The target is the ribonuclease P protein component from Planctomycetota.

Target sequence: MSHTFPKSHHLLSSEQFDRVFAARKSRGDNRLVVYTLPNGLGHPRLGLVVSRKVGNAVVRNRWKRLLREAFRLNQHDLPAADIICLPRPKHTPTLESLSESLQALTRRKR

Starting nanobody (both chains are numbered sequentially): QLQLVESGGGLVQPGGSLRLSCEASGFTYRTALMGWYRQAPGKQRELVAYIINPNYTDYADSVKGRFTISRDNAKNTVYLQMNSLRPEDTAIYYCAKFGVRGGGVYPDYWGKGTPVTVSS

Predicted structure:
Amino acid sequence: MSHTFPKSHHLLSSEQFDRVFAARKSRGDNRLVVYTLPNGLGHPRLGLVVSRKVGNAVVRNRWKRLLREAFRLNQHDLPAADIICLPRPKHTPTLESLSESLQALTRRKR
Amino acid sequence: QLQLVESGGGLVQPGGSLRLSCEASGFTYRTALMGWYRQAPGKQRELVAYIINPNYTDYADSVKGRFTISRDNAKNTVYLQMNSLRPEDTAIYYCAKFGVRGGGVYPDYWGKGTPVTVSS
Repeated sequence: MSHTFPKSHHLLSSEQFDRVFAARKSRGDNRLVVYTLPNGLGHPRLGLVVSRKVGNAVVRNRWKRLLREAFRLNQHDLPAADIICLPRPKHTPTLESLSESLQALTRRKR
Repeated sequence: QLQLVESGGGLVQPGGSLRLSCEASGFTYRTALMGWYRQAPGKQRELVAYIINPNYTDYADSVKGRFTISRDNAKNTVYLQMNSLRPEDTAIYYCAKFGVRGGGVYPDYWGKGTPVTVSS
């Protein structure tokens, strides 16, 4: 099984982001707010919005790298949905903590 | 197809207030990432604030606690309430529809701007 993160697994356009936000399906914990929208593609897609309040460029880039890695390694356990992650401030991310949050916050009960 | 029309700028004394408005059309406004940039004379353009919904807003440190962004989706309008204005807030204020690239928030479209002058 490949652990690649191809372009087709990314949210790239403003319109793709707008559609997920329009669904208004969000959940959060102390690390992340996550928006989801079922996509019908048979695989998840990832988008990120990393606010300046989470830190400087170094801190923000660490958030982005860790979230992309958490997605790449766990994508087989995630729903076939478009997923936008928004980090919360005042938290130091780790691959393990973000993997836990990503899986917990995307689990559908409906 | 996207149009953004700013209004509400003007001349104000330090300590005063202004409310900027931006009327938007040509997209599904309700959930778009909307906000404001400003450019002061001789300075780089800087993000002022953006809003997804009432529970998700972000502000530049220089305006936090003084400026409030809000939106009225029924009117396709985003507002910037600017209180306790200072001379350093003097700038042209641009309404923008933002997109996301590389996890950052950047303007995709912007209006022609509304000037704000805080005279001391």

All structures and binding outcomes here are computational estimates, and none has been measured.

With the starting nanobody as the reference, the design to beat, what does the mutation I52→S in its CDR2 do?

Result: Computed binding goes down sharply. In the reference, binder I52 rests against target F21, an aliphatic side chain on an aromatic ring. With serine there, the nanobody can no longer be placed reliably on the target. A small polar group is probably a poor cover for this hydrophobic surface, and I52 stays.

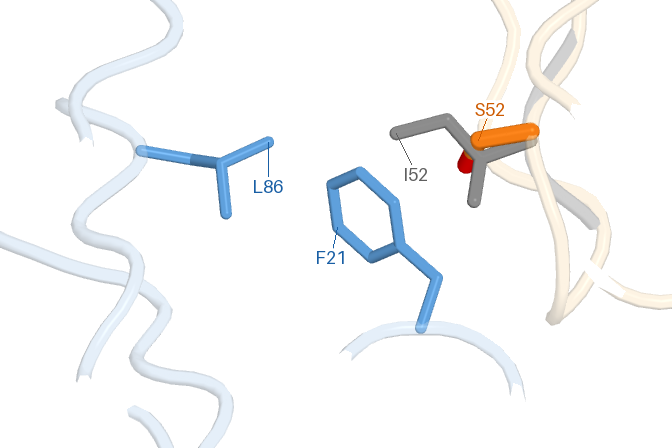
I52→S overlaid on the reference pose near target F21 and L86, with the old side chain gray, the new one orange and target residues blue. Throughout, dashed lines are the polar contacts of just the one model drawn; only those that persist from model to model count as bonds in the text.

How does a candidate with D58→G, also in CDR2, compare?

Result: It is far inferior by the score. Binder D58 hydrogen bonds to target S51 and lies against target K53. Glycine has no side chain to do either job, which may be why the candidate has no dependable binding pose. The reference is unchanged.

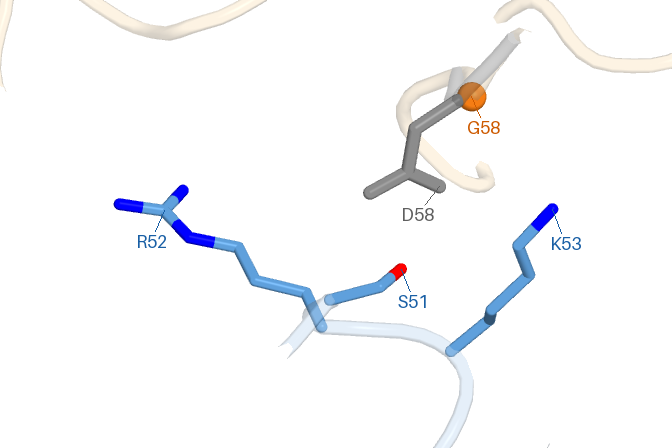
D58→G superimposed on the reference pose, beside target S51, R52 and K53.

What happens when the binder's CDR3 receives G103→W?

Result: The mutation is predicted to weaken binding greatly. Binder G103 forms a backbone-to-backbone hydrogen bond with target V50, which requires the two main chains to come close. The tryptophan candidate gives no trustworthy complex, plausibly because its large ring system prevents that approach. Glycine is retained.

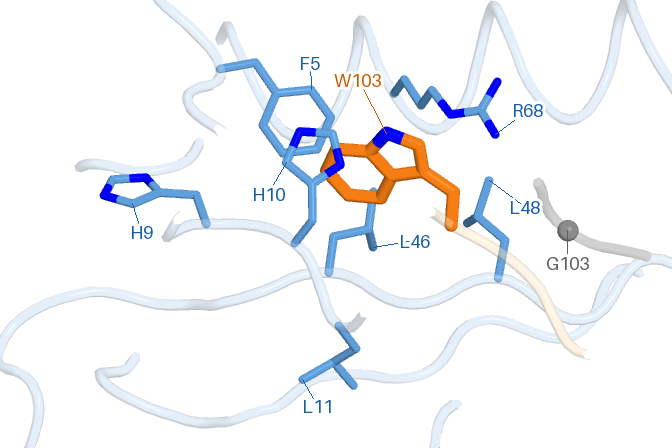
G103→W placed on the reference pose, with target residues including H10, L11, L46 and L48.

Back in CDR2, what is the effect of Y56→R?

Result: Computed binding falls a long way. The ring of binder Y56 lies against target L86, whereas with arginine the nanobody's position becomes uncertain. A flexible, positively charged side chain is likely a poor substitute for a flat ring beside a leucine, particularly on such a basic target. The mutation is dropped.

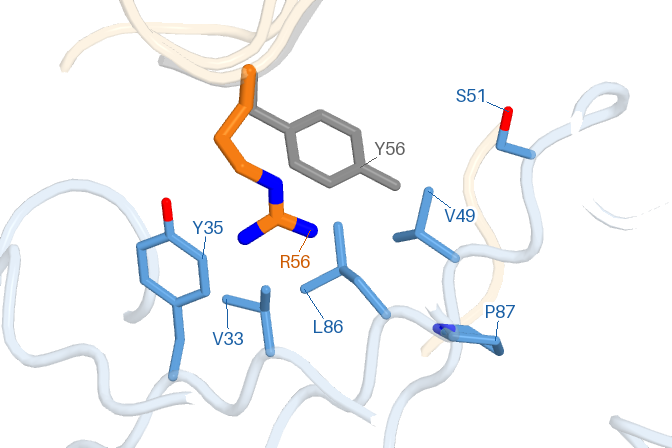
Y56→R overlaid on the reference pose, with target residues including Y35, V49, L86 and P87.

How does the binder fare with G103→P?

Result: This candidate scores far below the reference. No reliable pose emerges to preserve the backbone bond between binder G103 and target V50. Proline is much smaller than tryptophan, but it lacks an amide hydrogen and restricts the main chain. Together the two suggest that the loop needs glycine's conformational freedom as well as its small size, and G103 remains.

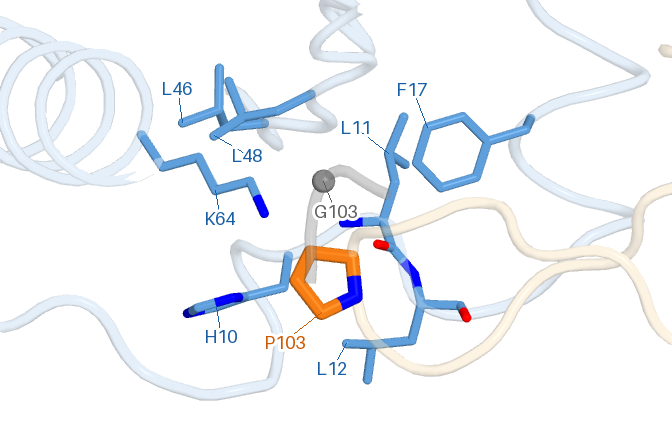
G103→P set on the reference pose, among target residues including L11, F17, L48 and K64.

What does an aromatic residue do at binder position 52, as in I52→Y?

Result: It is predicted to make binding much weaker. Tyrosine could in principle stack on target F21, the partner of binder I52, but the model finds no convincing arrangement of the complex. Since serine also does badly, the site appears to prefer a nonpolar side chain of moderate size. The reference keeps isoleucine.

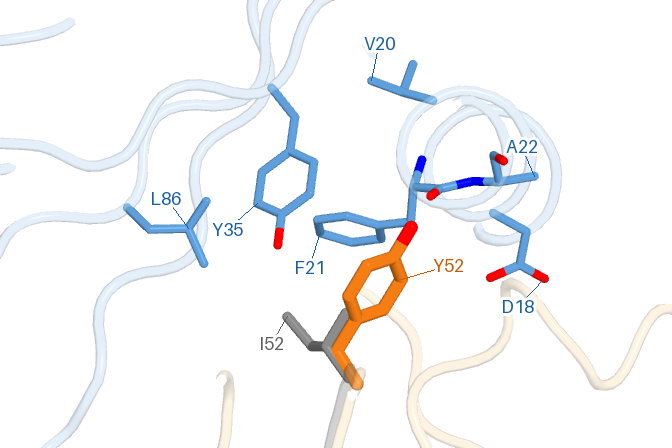
I52→Y laid over the reference pose, with target residues including F21, A22, Y35 and L86.

Which way does V100→W in CDR3 move computed binding?

Result: It goes down steeply. Binder V100 nestles against target F17 and V49, while the tryptophan candidate cannot be docked with any certainty. Both side chains are hydrophobic, so the likely difficulty is fitting an indole into a space suited to valine. The candidate is set aside.

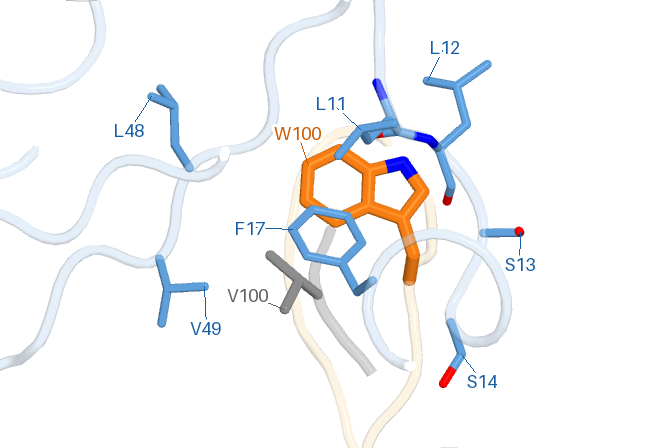
V100→W superimposed on the reference pose, near target residues including S14, F17, L48 and V49.

What follows from P54→G in the binder's CDR2?

Result: The mutation is predicted to strengthen binding. Neither proline nor glycine makes a persistent target contact here, and the differences appear elsewhere. Binder N53 now leans on target R24 and binder Y56 on target K53, while the hydrogen bond from binder K97 to target S14 is lost. Removing proline's constraint may let the neighbouring loop residues settle against the target. This candidate becomes the reference, and G54 is carried forward.

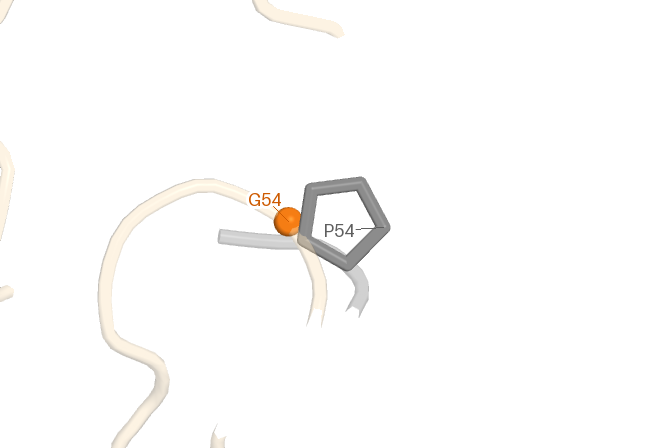
P54→G in close-up, with no target residue near enough to be drawn.

With G54 in place, how does the binder respond to G103→W?

Result: Computed binding again drops heavily. Binder G103 still pairs with the backbone of target V50 in the new reference, and tryptophan again leaves the complex poorly defined. The change in CDR2 apparently does nothing to make room in CDR3, so the reference stands.

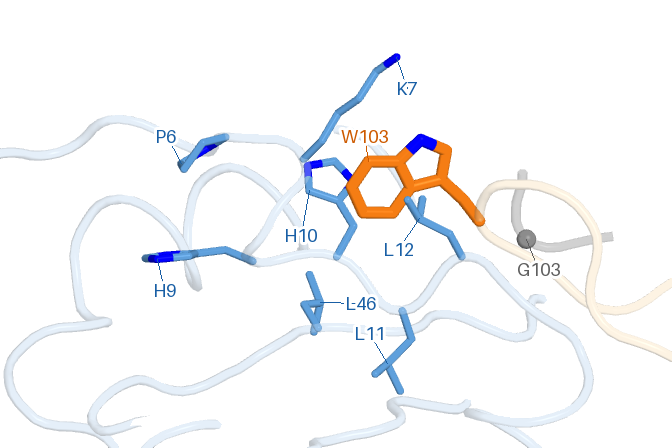
G103→W overlaid on the pose of the G54 reference, with target residues including H9, H10, L11 and L46.

What about a long, flexible side chain at the same binder position, G103→R?

Result: The candidate is greatly inferior by the score. In place of a complex with a main-chain bond to target V50, there is no credible pose. Arginine can bend in ways that tryptophan and proline cannot, yet all three fare badly. The simplest inference is that the loss of glycine itself is what matters, and it is kept.

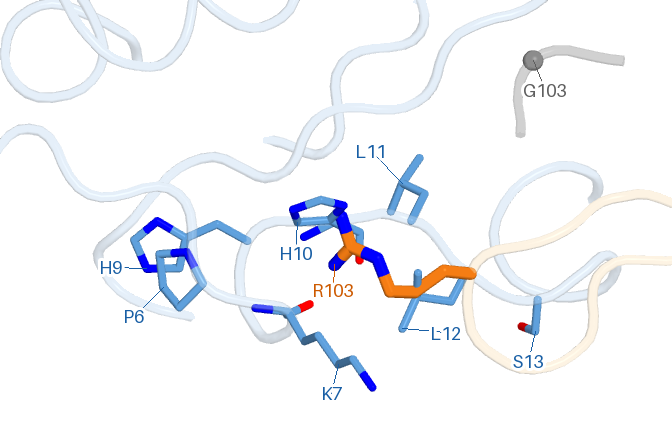
G103→R placed on the reference pose, beside target residues including H10, L11, L12 and S13.

How does I52→Y perform in the binder that carries G54?

Result: A large loss of binding is predicted here too. Isoleucine's contact with target F21 gives way to a complex whose geometry is uncertain. Any flexibility gained two residues along the loop seems insufficient to accommodate the longer, polar-tipped tyrosine. The mutation is not adopted.

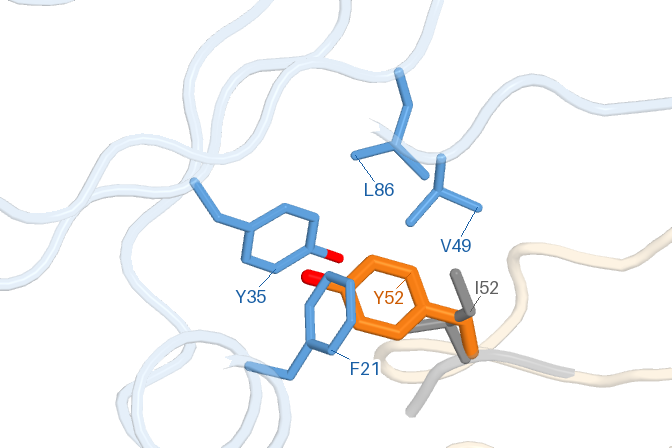
I52→Y laid over the pose of the G54 reference, with target F21, Y35, V49 and L86.

Where does a candidate with V100→Y in CDR3 rank against the reference?

Result: It is inferior by the score. Binder Y100 keeps valine's contact with target F17, loses the one with V49 and reaches target L11 and G47. Its backbone hydrogen bonds to target S14, and its hydroxyl to the backbone of target L48. Binder L33 and V105 also come to touch target F17.

However, two backbone hydrogen bonds disappear, from binder G102 to target K64 and from binder G103 to target V50. The ring seems to fit only by displacing the loop, and the new contacts apparently do not repay that cost. V100 stays.

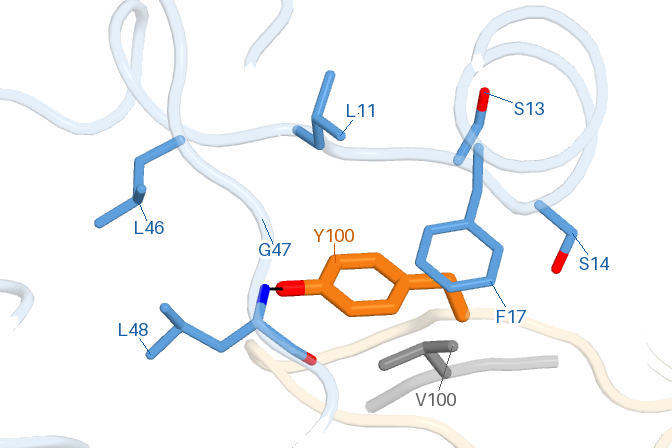
V100→Y shown with target residues including L11, S14, F17, G47 and L48.

What does Y56→T in CDR2 do to the prediction?

Result: Computed binding goes down by a wide margin. In the current reference, binder Y56 touches both K53 and L86 of the target, whereas the threonine candidate has no well-supported pose. Threonine keeps a hydroxyl but has little reach. Taken with the arginine result, this points to the broad ring as the useful feature, and tyrosine is retained.

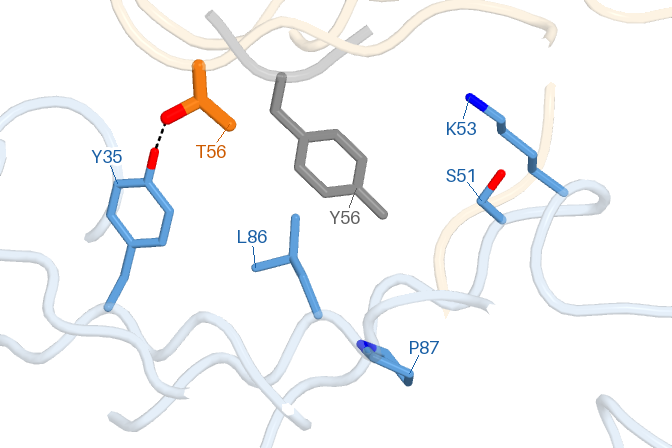
Y56→T shown with target Y35, S51, K53, L86 and P87.

Turning to the binder's CDR1, what is the effect of T31→R?

Result: Binding is predicted to weaken severely. Binder T31 touches target F21 and A22 in the starting design but has no consistent contact in the current reference, so lost contacts do not explain the result. Arginine's bulk or charge may be unwelcome, though the candidate's pose is too uncertain to tell. The reference keeps T31.

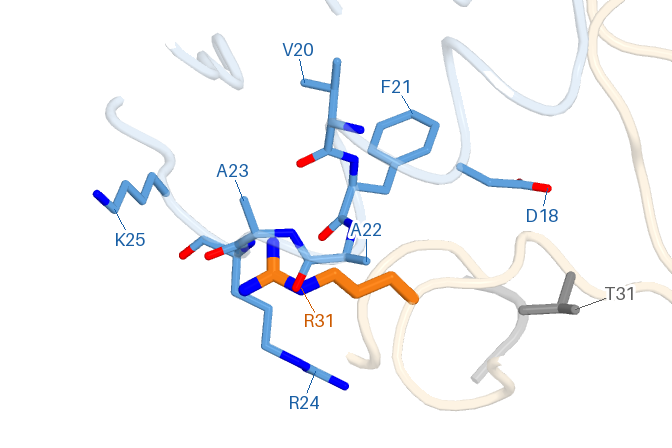
T31→R superimposed on the reference pose, near target residues including F21, A22, R24 and K25.

How does an exchange of aliphatic side chains in CDR3, V100→L, turn out?

Result: By the score, it is far inferior. Valine's fit against target F17 and V49 is replaced by no reliable arrangement at all. Leucine is only one carbon larger, but it branches farther from the backbone. With tryptophan and tyrosine also scoring lower, valine's compact shape seems to matter, although the penalty does not simply follow size. The reference is unchanged.

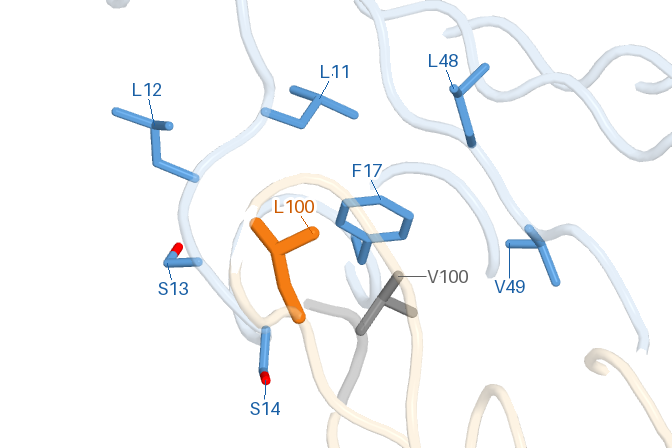
V100→L shown with target residues including L11, F17, L48 and V49.

What happens with G104→E in the binder's CDR3?

Result: Computed binding goes up. Binder G104 has no lasting contact with the target, whereas E104 forms salt bridges with target R60 and K64 and also lies along K64. Both basic residues project from a helix, and pairing them with a carboxylate probably accounts for the gain, even though binder Y56 loses its contact with target K53. This candidate, carrying G54 and E104, becomes the reference.

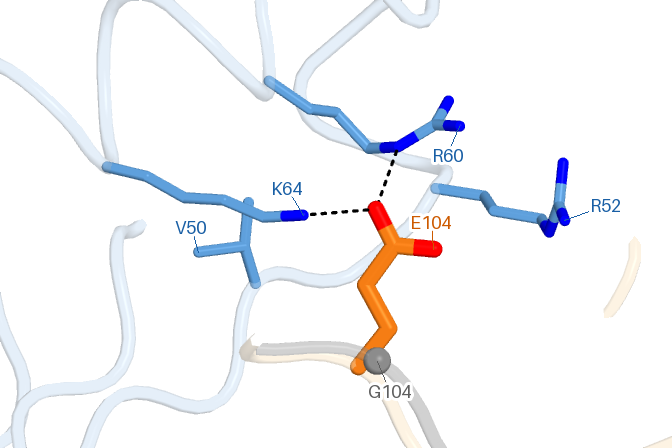
G104→E shown with target V50, R52, R60 and K64.

In the same run of CDR3 residues, what does G102→Y do?

Result: Computed binding is essentially unchanged. Binder G102 hydrogen bonds to target K64 through its backbone, and Y102 does the same without adding a contact. The ring presumably points away from the target, where it neither helps nor interferes. With no clear gain, the reference keeps G102.

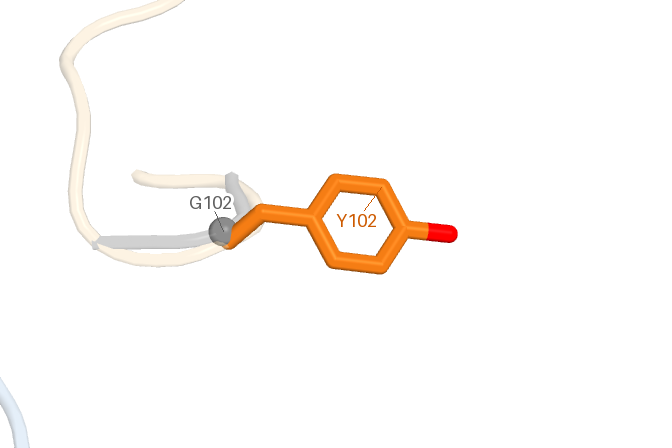
G102→Y in close-up, with no target residue lying close enough to appear.

The best design overall carries P54→G and G104→E. It is far superior to the starting nanobody by the score, and its interface is predicted with moderate confidence.

Final sequence: QLQLVESGGGLVQPGGSLRLSCEASGFTYRTALMGWYRQAPGKQRELVAYIINGNYTDYADSVKGRFTISRDNAKNTVYLQMNSLRPEDTAIYYCAKFGVRGGEVYPDYWGKGTPVTVSS

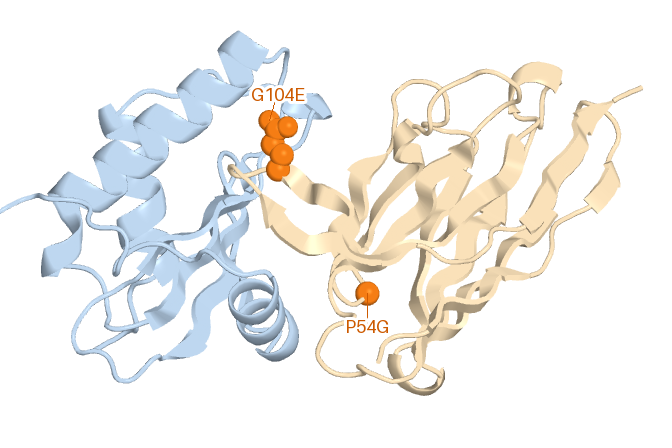
The whole final complex, with the target pale blue, the binder pale orange and the side chains that differ from the start as orange spheres.

For this target, the predictions favor a binder with closely fitted hydrophobic contacts: a medium-sized aliphatic I52 on target F21, an aromatic Y56 on target L86, and a compact V100 against target F17 and V49. They also favor glycine at binder position 103, where the backbone pairs with target V50, and a polar D58 that hydrogen bonds to target S51. Predicted binding benefits from a flexible G54 in CDR2 and from an acidic E104 facing target R60 and K64.

Other contacts in the final model are not tested by mutation. Binder R30 and K97 form salt bridges with target E15 and D18, respectively, and binder A32 touches target F21. Hydrogen bonds join binder N53 to the backbone of target F21, the backbone of binder T57 to target K53, and binder D108 to target S14.

On the binder, the predictions argue against enlarging V100, replacing G103, removing the ring of Y56 or the side chain of D58, exchanging I52 for a small polar or bulky aromatic residue, and putting arginine at position 31. They also favor treating neighbouring glycines individually: position 102 binds through its backbone and tolerates tyrosine, position 103 accepts none of the replacements tried, and position 104 gains from a negative charge that complements the target's basic helix.